A threonine on one of the target's strands stood out at this site, where the starting nanobody both packed against it and hydrogen-bonded to its backbone. The target was a Ruaniaceae protein, or possibly one domain of it, annotated as polyketide cyclase / dehydrase and lipid transport.

Target: MTSTTASRVFSARASTTFAHLTTLPRHEVLIPFTRITARPAPAQVGDTIVAVTGGLLRDVMLVTEARPPDDDPCAHARCSPSGVITFRKVGPVLLGTARIRVTPLGRNTCRVDWTEEVHLVGPLRLLGPVIAPALHVMTARALRVLDGTIRPSPGS

Starting nanobody: QVQLVESGGGLVQAGDSLRVSCAGSGFFSGSILMGWFRQAPGKEREFVASIIWTGETFYADSVRGRFTISRDNAESMMYLQMNSLKPEDTAVYYCAAADIGFAPQPFGHGTGYWGQGTQVTVSS

Predicted complex (target, then binder):
Amino acid sequence: MTSTTASRVFSARASTTFAHLTTLPRHEVLIPFTRITARPAPAQVGDTIVAVTGGLLRDVMLVTEARPPDDDPCAHARCSPSGVITFRKVGPVLLGTARIRVTPLGRNTCRVDWTEEVHLVGPLRLLGPVIAPALHVMTARALRVLDGTIRPSPGS
Amino acid sequence: QVQLVESGGGLVQAGDSLRVSCAGSGFFSGSILMGWFRQAPGKEREFVASIIWTGETFYADSVRGRFTISRDNAESMMYLQMNSLKPEDTAVYYCAAADIGFAPQPFGHGTGYWGQGTQVTVSS
């Protein structure tokens, strides 16, 4: 099992940031050389996503959790405002879990944590040590691209 | 091509159990993700349960603890055991598959291979 997390703080509402991250066909803009087949609507539990990178690497995922955030940060010791979407990777090459958590830091500020916990199946198991840095770069770049496309509302 | 045929639906009383079955042909052992969806009159088709080729299962919150999905690869069958049925479980139940073959047909709302459906009616 290989695990990596990419994190980024956004100057945007948690709800807006989450909506962008859960409208899954938009991931084609965030991830190079990748085609996404998914419902063109906010993801919900039971949705299947097929990502094909470079025309060859097929990554099939099932949404197992989808809970939107609140825009207000935690005001009490108990903190529950984070949004989360969880994907179970079901193969054929990658098994594991991807999770995107969006945590409000202020009304117009949030942090995104994108975690990939995966392992390779079949002959590609030998590439295990390489996959974590590659996924980290890919997800970190995706968050950077998203940040460049999200803009605060005028006058906010 | 995957052909999916549901059976086992019927009329039952609230609290009863019922098992629906899905007979598959073709790529049952090659399908990486299979599952059940349901559609009540006037509503969108919704996710019920899925099972992946490793045997792991996933459930909608509304059915977790009451429904159990399983598959029998040797007989090319998939089942949904539905216990403690409620009137809100009334729907046409569809089995579905995401094939790992050459067709990118994602499993989900309005996508992928579908069976014809079997009616389950739960009276109060």

All structures and binding changes here were computed, not measured. Numbering is sequential along each chain and follows no antibody scheme.

That threonine, T48, met the binder's L33 in CDR1 and P106 and F107 in CDR3. CDR2 covered target L62, T64, R88 and V90, while framework F47 rested on target V45 and G46. Each trial made swaps in the baseline, the best design up to that point.

In trial 1, the CDR3 variant with P106->D and F107->L was predicted to perform worse than the baseline. P106 had rested on target T37 and T48, and F107 had paired backbones with T48. The variant could not be placed reliably, but trading a rigid proline for a charge may have unsettled the loop.

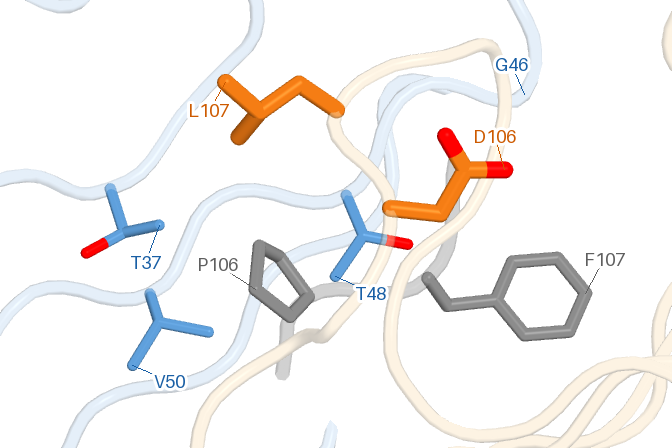
P106->D and F107->L are overlaid on the earlier pose near target T37 and T48, with old side chains gray, new ones orange and target residues blue. Here and below, any dashes link polar atoms that lie close in one sampled model; the description keeps to bonds found in a majority of the models.

Trial 2's CDR3 swaps, D99->H and H109->W, made predicted binding no different overall, and neither was kept. Tryptophan lay against target R39 as histidine had, and position 99 gave up only a glancing touch on target R58.

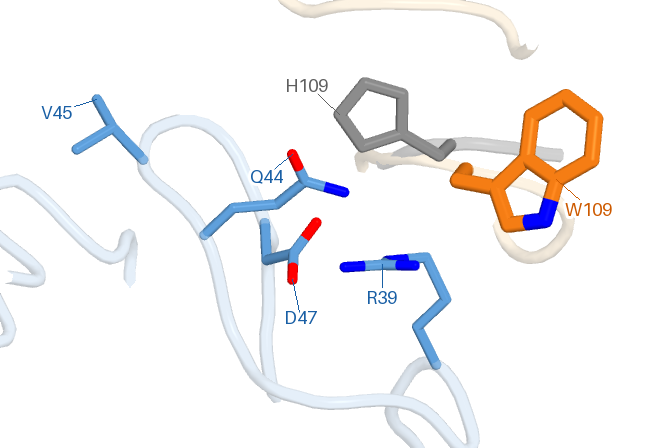
H109->W is shown with target R39, Q44 and D47.

When trial 3 introduced L33->N and F58->Y, modelled binding declined sharply. L33 had contacted target T48, and CDR2's F58 had covered target L62, T64 and R88. No dependable pose emerged, though both swaps added polar groups that may have been costly to bury.

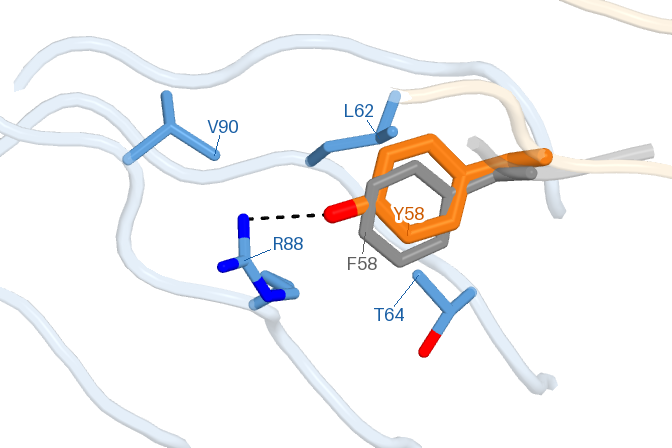
F58->Y is shown with target L62, T64 and R88.

Trial 4's variant, G101->S with Q105->K, performed on par with the baseline in the predictions and was set aside. G101 had only brushed target R58, and neither Q105 nor the new residues held a contact, which probably explained the tolerance in this part of CDR3.

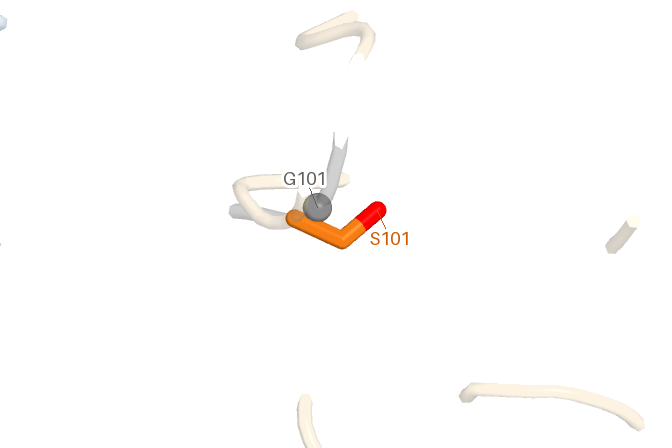
G101->S is shown with no target residue close enough to draw.

In trial 5, E56->D and F58->Y made computed binding weaker. Both CDR2 residues had engaged target R88, E56 through a salt bridge. The shorter aspartate might have reached it poorly, but the pose was uncertain and the tyrosine could equally have been responsible.

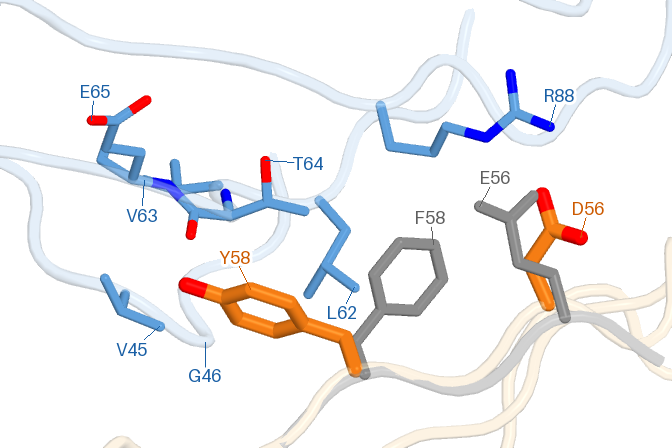
E56->D and F58->Y are overlaid on the earlier pose near target L62, T64 and R88.

With L33->I and T111->Y in trial 6, predicted binding improved, and this became the baseline. The branched I33 kept target T48 and also reached the hydrophobic L62 and V90. In CDR3, where T111 had made no lasting contact, Y111 lay against target T48 and hydrogen-bonded to the backbone of G46. The pose shifted, bringing binder I52 onto target R88, binder P104 onto target T37, and binder F102's backbone into a hydrogen bond with target R58. Neither swap could be credited alone.

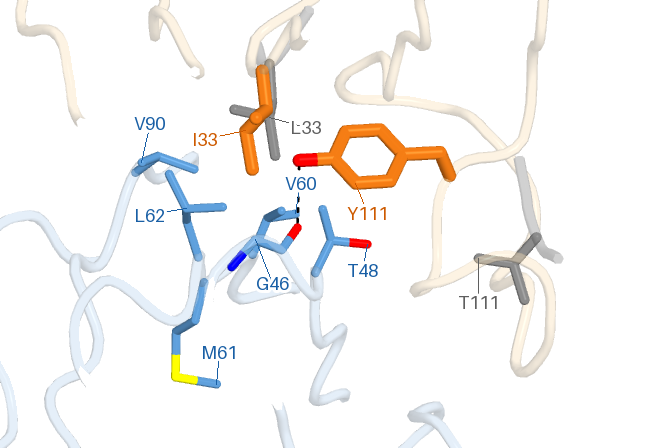
L33->I and T111->Y are shown with target G46, T48, L62 and V90.

Trial 7's variant, I52->L with Y111->V, was predicted to perform far worse than this baseline. In CDR2, L52 kept target V90 but left R88, while valine, short and without a hydroxyl, made neither of tyrosine's contacts. The pose moved, and binder I33 lost target T48 and L62.

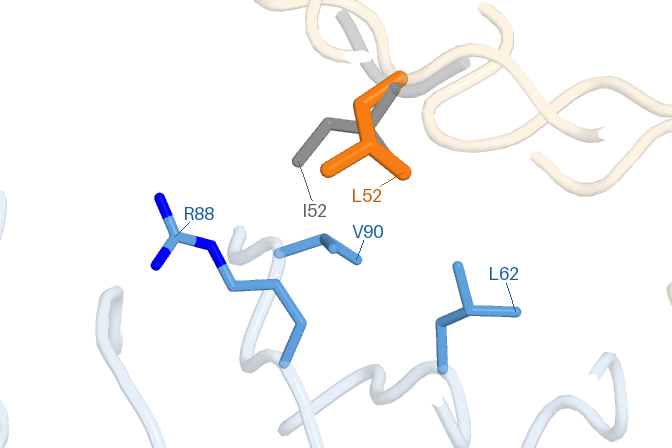
I52->L is shown with target L62, R88 and V90.

In trial 8, Q105->A and Y111->N made modelled binding much weaker. Position 105 had no stable contact either way, whereas N111 lost target G46 and T48, and binder H109 lost its backbone pairing with T48. Removing the tyrosine therefore seemed the likelier cause.

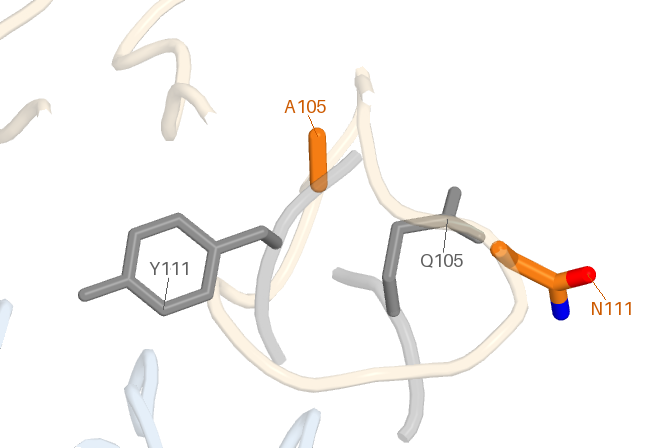
Q105->A and Y111->N are shown with the old binder laid onto the new pose and no target residue nearby.

When trial 9 introduced I33->S and Y111->L, predicted binding fell steeply. No trustworthy pose was found. Serine was probably too small and polar to cover target T48, L62 and V90, and leucine's side chain could offer target G46 no hydrogen bond.

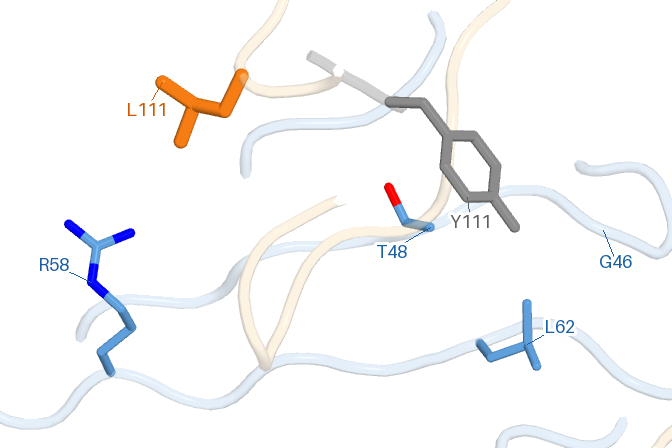
Y111->L is overlaid on the earlier pose near target G46 and T48.

In trial 10, the variant with S50->Y and P106->S was computed to fare far worse than the baseline. CDR2's S50 had only grazed target L62; tyrosine packed there and hydrogen-bonded to target T48 and the G46 backbone. However, S106 scarcely reached target T37, and binder I33, I52 and I100 lost target T48, R88 and P92 respectively. The new contacts apparently did not repay the disturbed packing.

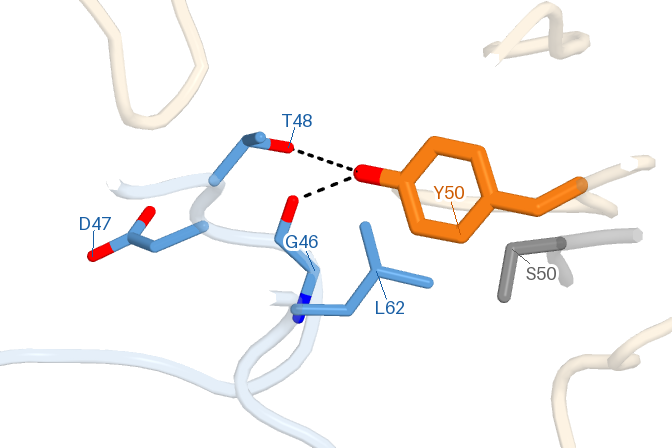
S50->Y is shown with target G46, T48 and L62.

Trial 11's CDR3 swaps, P104->Y and G110->R, made predicted binding far weaker. Tyrosine lay on target R58, abandoning proline's seat on T37 and V50. Arginine lost glycine's backbone hydrogen bond to target T48, and neighbouring binder H109 lost its bond to target D47, suggesting that the loop accommodated the bulk poorly.

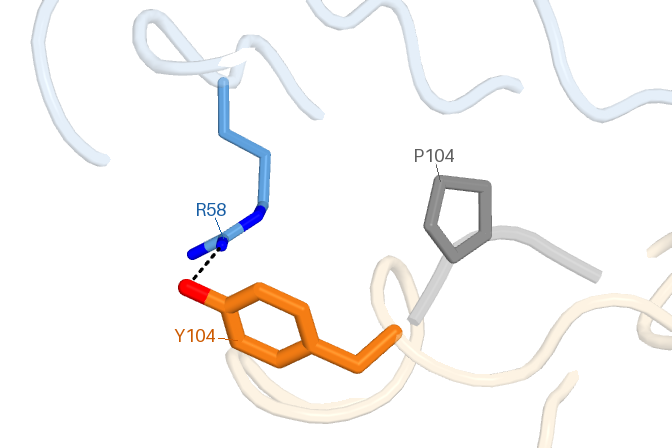
P104->Y is shown near target R58, with the old binder laid onto the new pose.

Once A98->P and H109->G entered CDR3 in trial 12, modelled binding dropped heavily. P98 packed against target T48, which alanine had only skimmed, but G109 lost histidine's hold on target D47 and its backbone pairing with T48. Either glycine's flexibility or proline's constraint could have reshaped the loop.

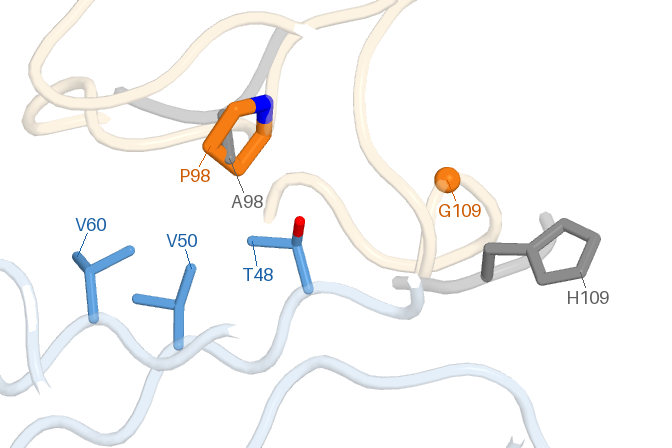
A98->P and H109->G are shown near target T48, V50 and V60, with the old binder laid onto the new pose.

Trial 13's variant, S50->N with G110->L, performed far worse than the baseline in the predictions. Its placement was unresolved. S50 had hardly met the target, but G110's backbone had bonded to target T48, an approach that a leucine side chain might have obstructed.

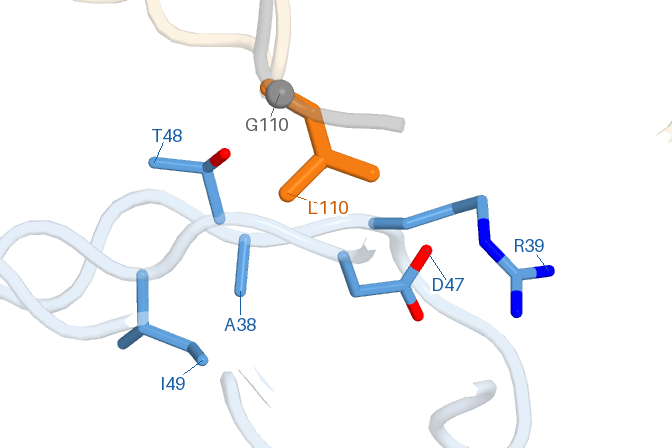
G110->L is shown with target R39, D47 and T48.

In trial 14, F102->Y and F107->W made computed binding much weaker. In the baseline's CDR3, F102 had bonded to target R58 through its backbone, and F107 no longer held a regular contact. With no reliable new pose, the contacts did not explain so large a loss.

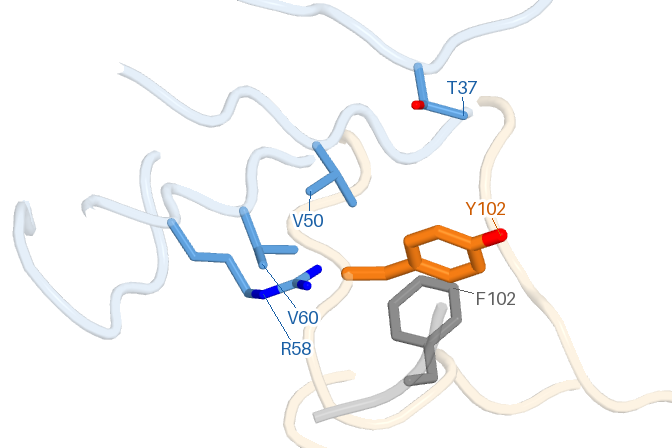
F102->Y is overlaid on the earlier pose near target V50, R58 and V60.

When trial 15 introduced I33->K and P104->I, predicted binding declined severely. The geometry remained uncertain, but lysine would have brought a charge toward target L62 and V90, and isoleucine removed the ring that had rested on target T37 and V50.

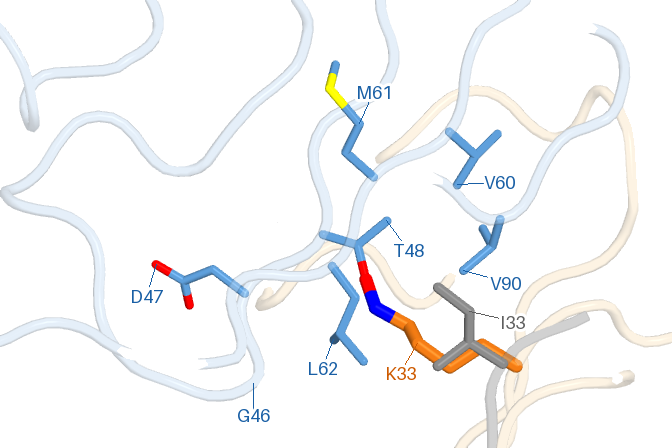
I33->K is shown with target T48, L62 and V90.

Trial 16's variant, S50->Y with P104->L, was expected to bind far worse than the baseline. It could not be positioned with confidence. Crowding near target L62 and losing proline's fit against target T37 and V50 were both plausible causes.

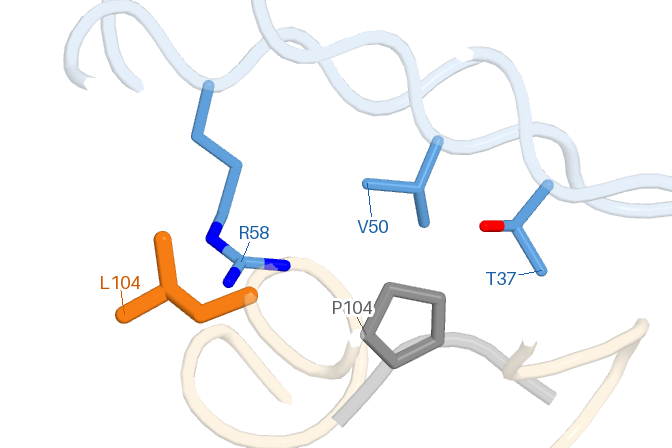
P104->L is overlaid on the earlier pose near target T37, V50 and R58.

In trial 17, F102->R and G110->F made modelled binding far weaker. No clear pose resulted. Arginine might have been repelled by target R58, F102's former partner, while phenylalanine added bulk where glycine had bonded to target T48.

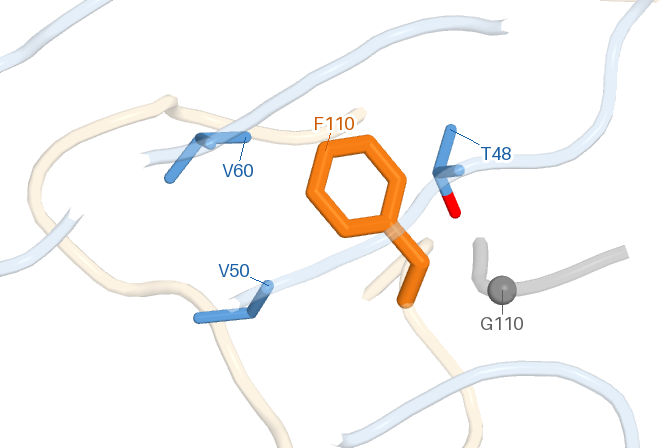
G110->F is shown with target T48, V50 and V60.

When trial 18 introduced A98->L and H109->R, predicted binding improved, and both swaps were kept. L98 turned alanine's faint touch on target T48 into packing. R109 preserved the backbone pairing with T48, formed a salt bridge with target D47, and hydrogen-bonded to target Q44 and the V45 backbone. Together, these gains apparently outweighed the nearby positive charge of target R39 and the loss of binder I100's contact with target P92 and binder F102's with target R58.

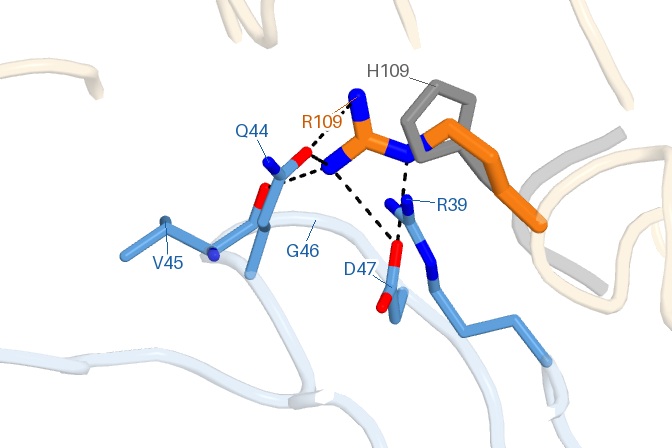
H109->R is shown with target R39, Q44, V45 and D47.

The best design carried L33->I, A98->L, H109->R and T111->Y. It was predicted to bind far better than the start, with moderate confidence in its modelled interface.

Final nanobody: QVQLVESGGGLVQAGDSLRVSCAGSGFFSGSIIMGWFRQAPGKEREFVASIIWTGETFYADSVRGRFTISRDNAESMMYLQMNSLKPEDTAVYYCAALDIGFAPQPFGRGYGYWGQGTQVTVSS

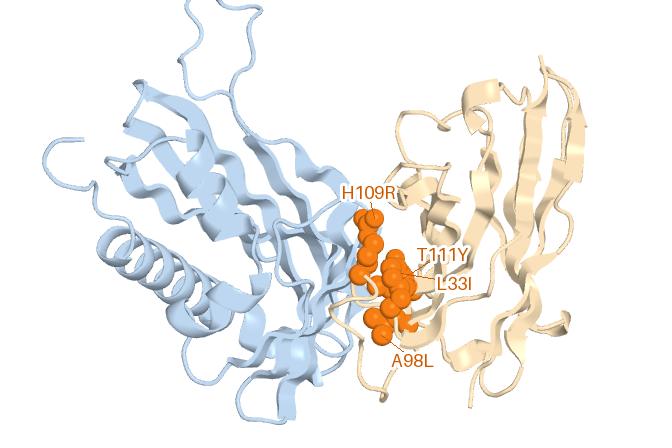
The whole final complex is shown with the target pale blue, the binder pale orange and side chains that differ from the start as orange spheres.

The predictions favored a binder that gripped the target strand from G46 to T48. That meant a branched hydrophobic residue at binder position 33, aliphatic packing at 98, a long positive side chain at 109 for target D47, and tyrosine at 111. They also favored keeping binder I52, E56 and F58 around target R88, the prolines at 104 and 106 against target T37, and small residues at 50 and 110. They disfavored polar or charged residues at 33, bulk at 110, smaller replacements for Y111, and new contacts gained at the expense of existing packing. Because every swap came paired with another, each single-position preference remained an inference.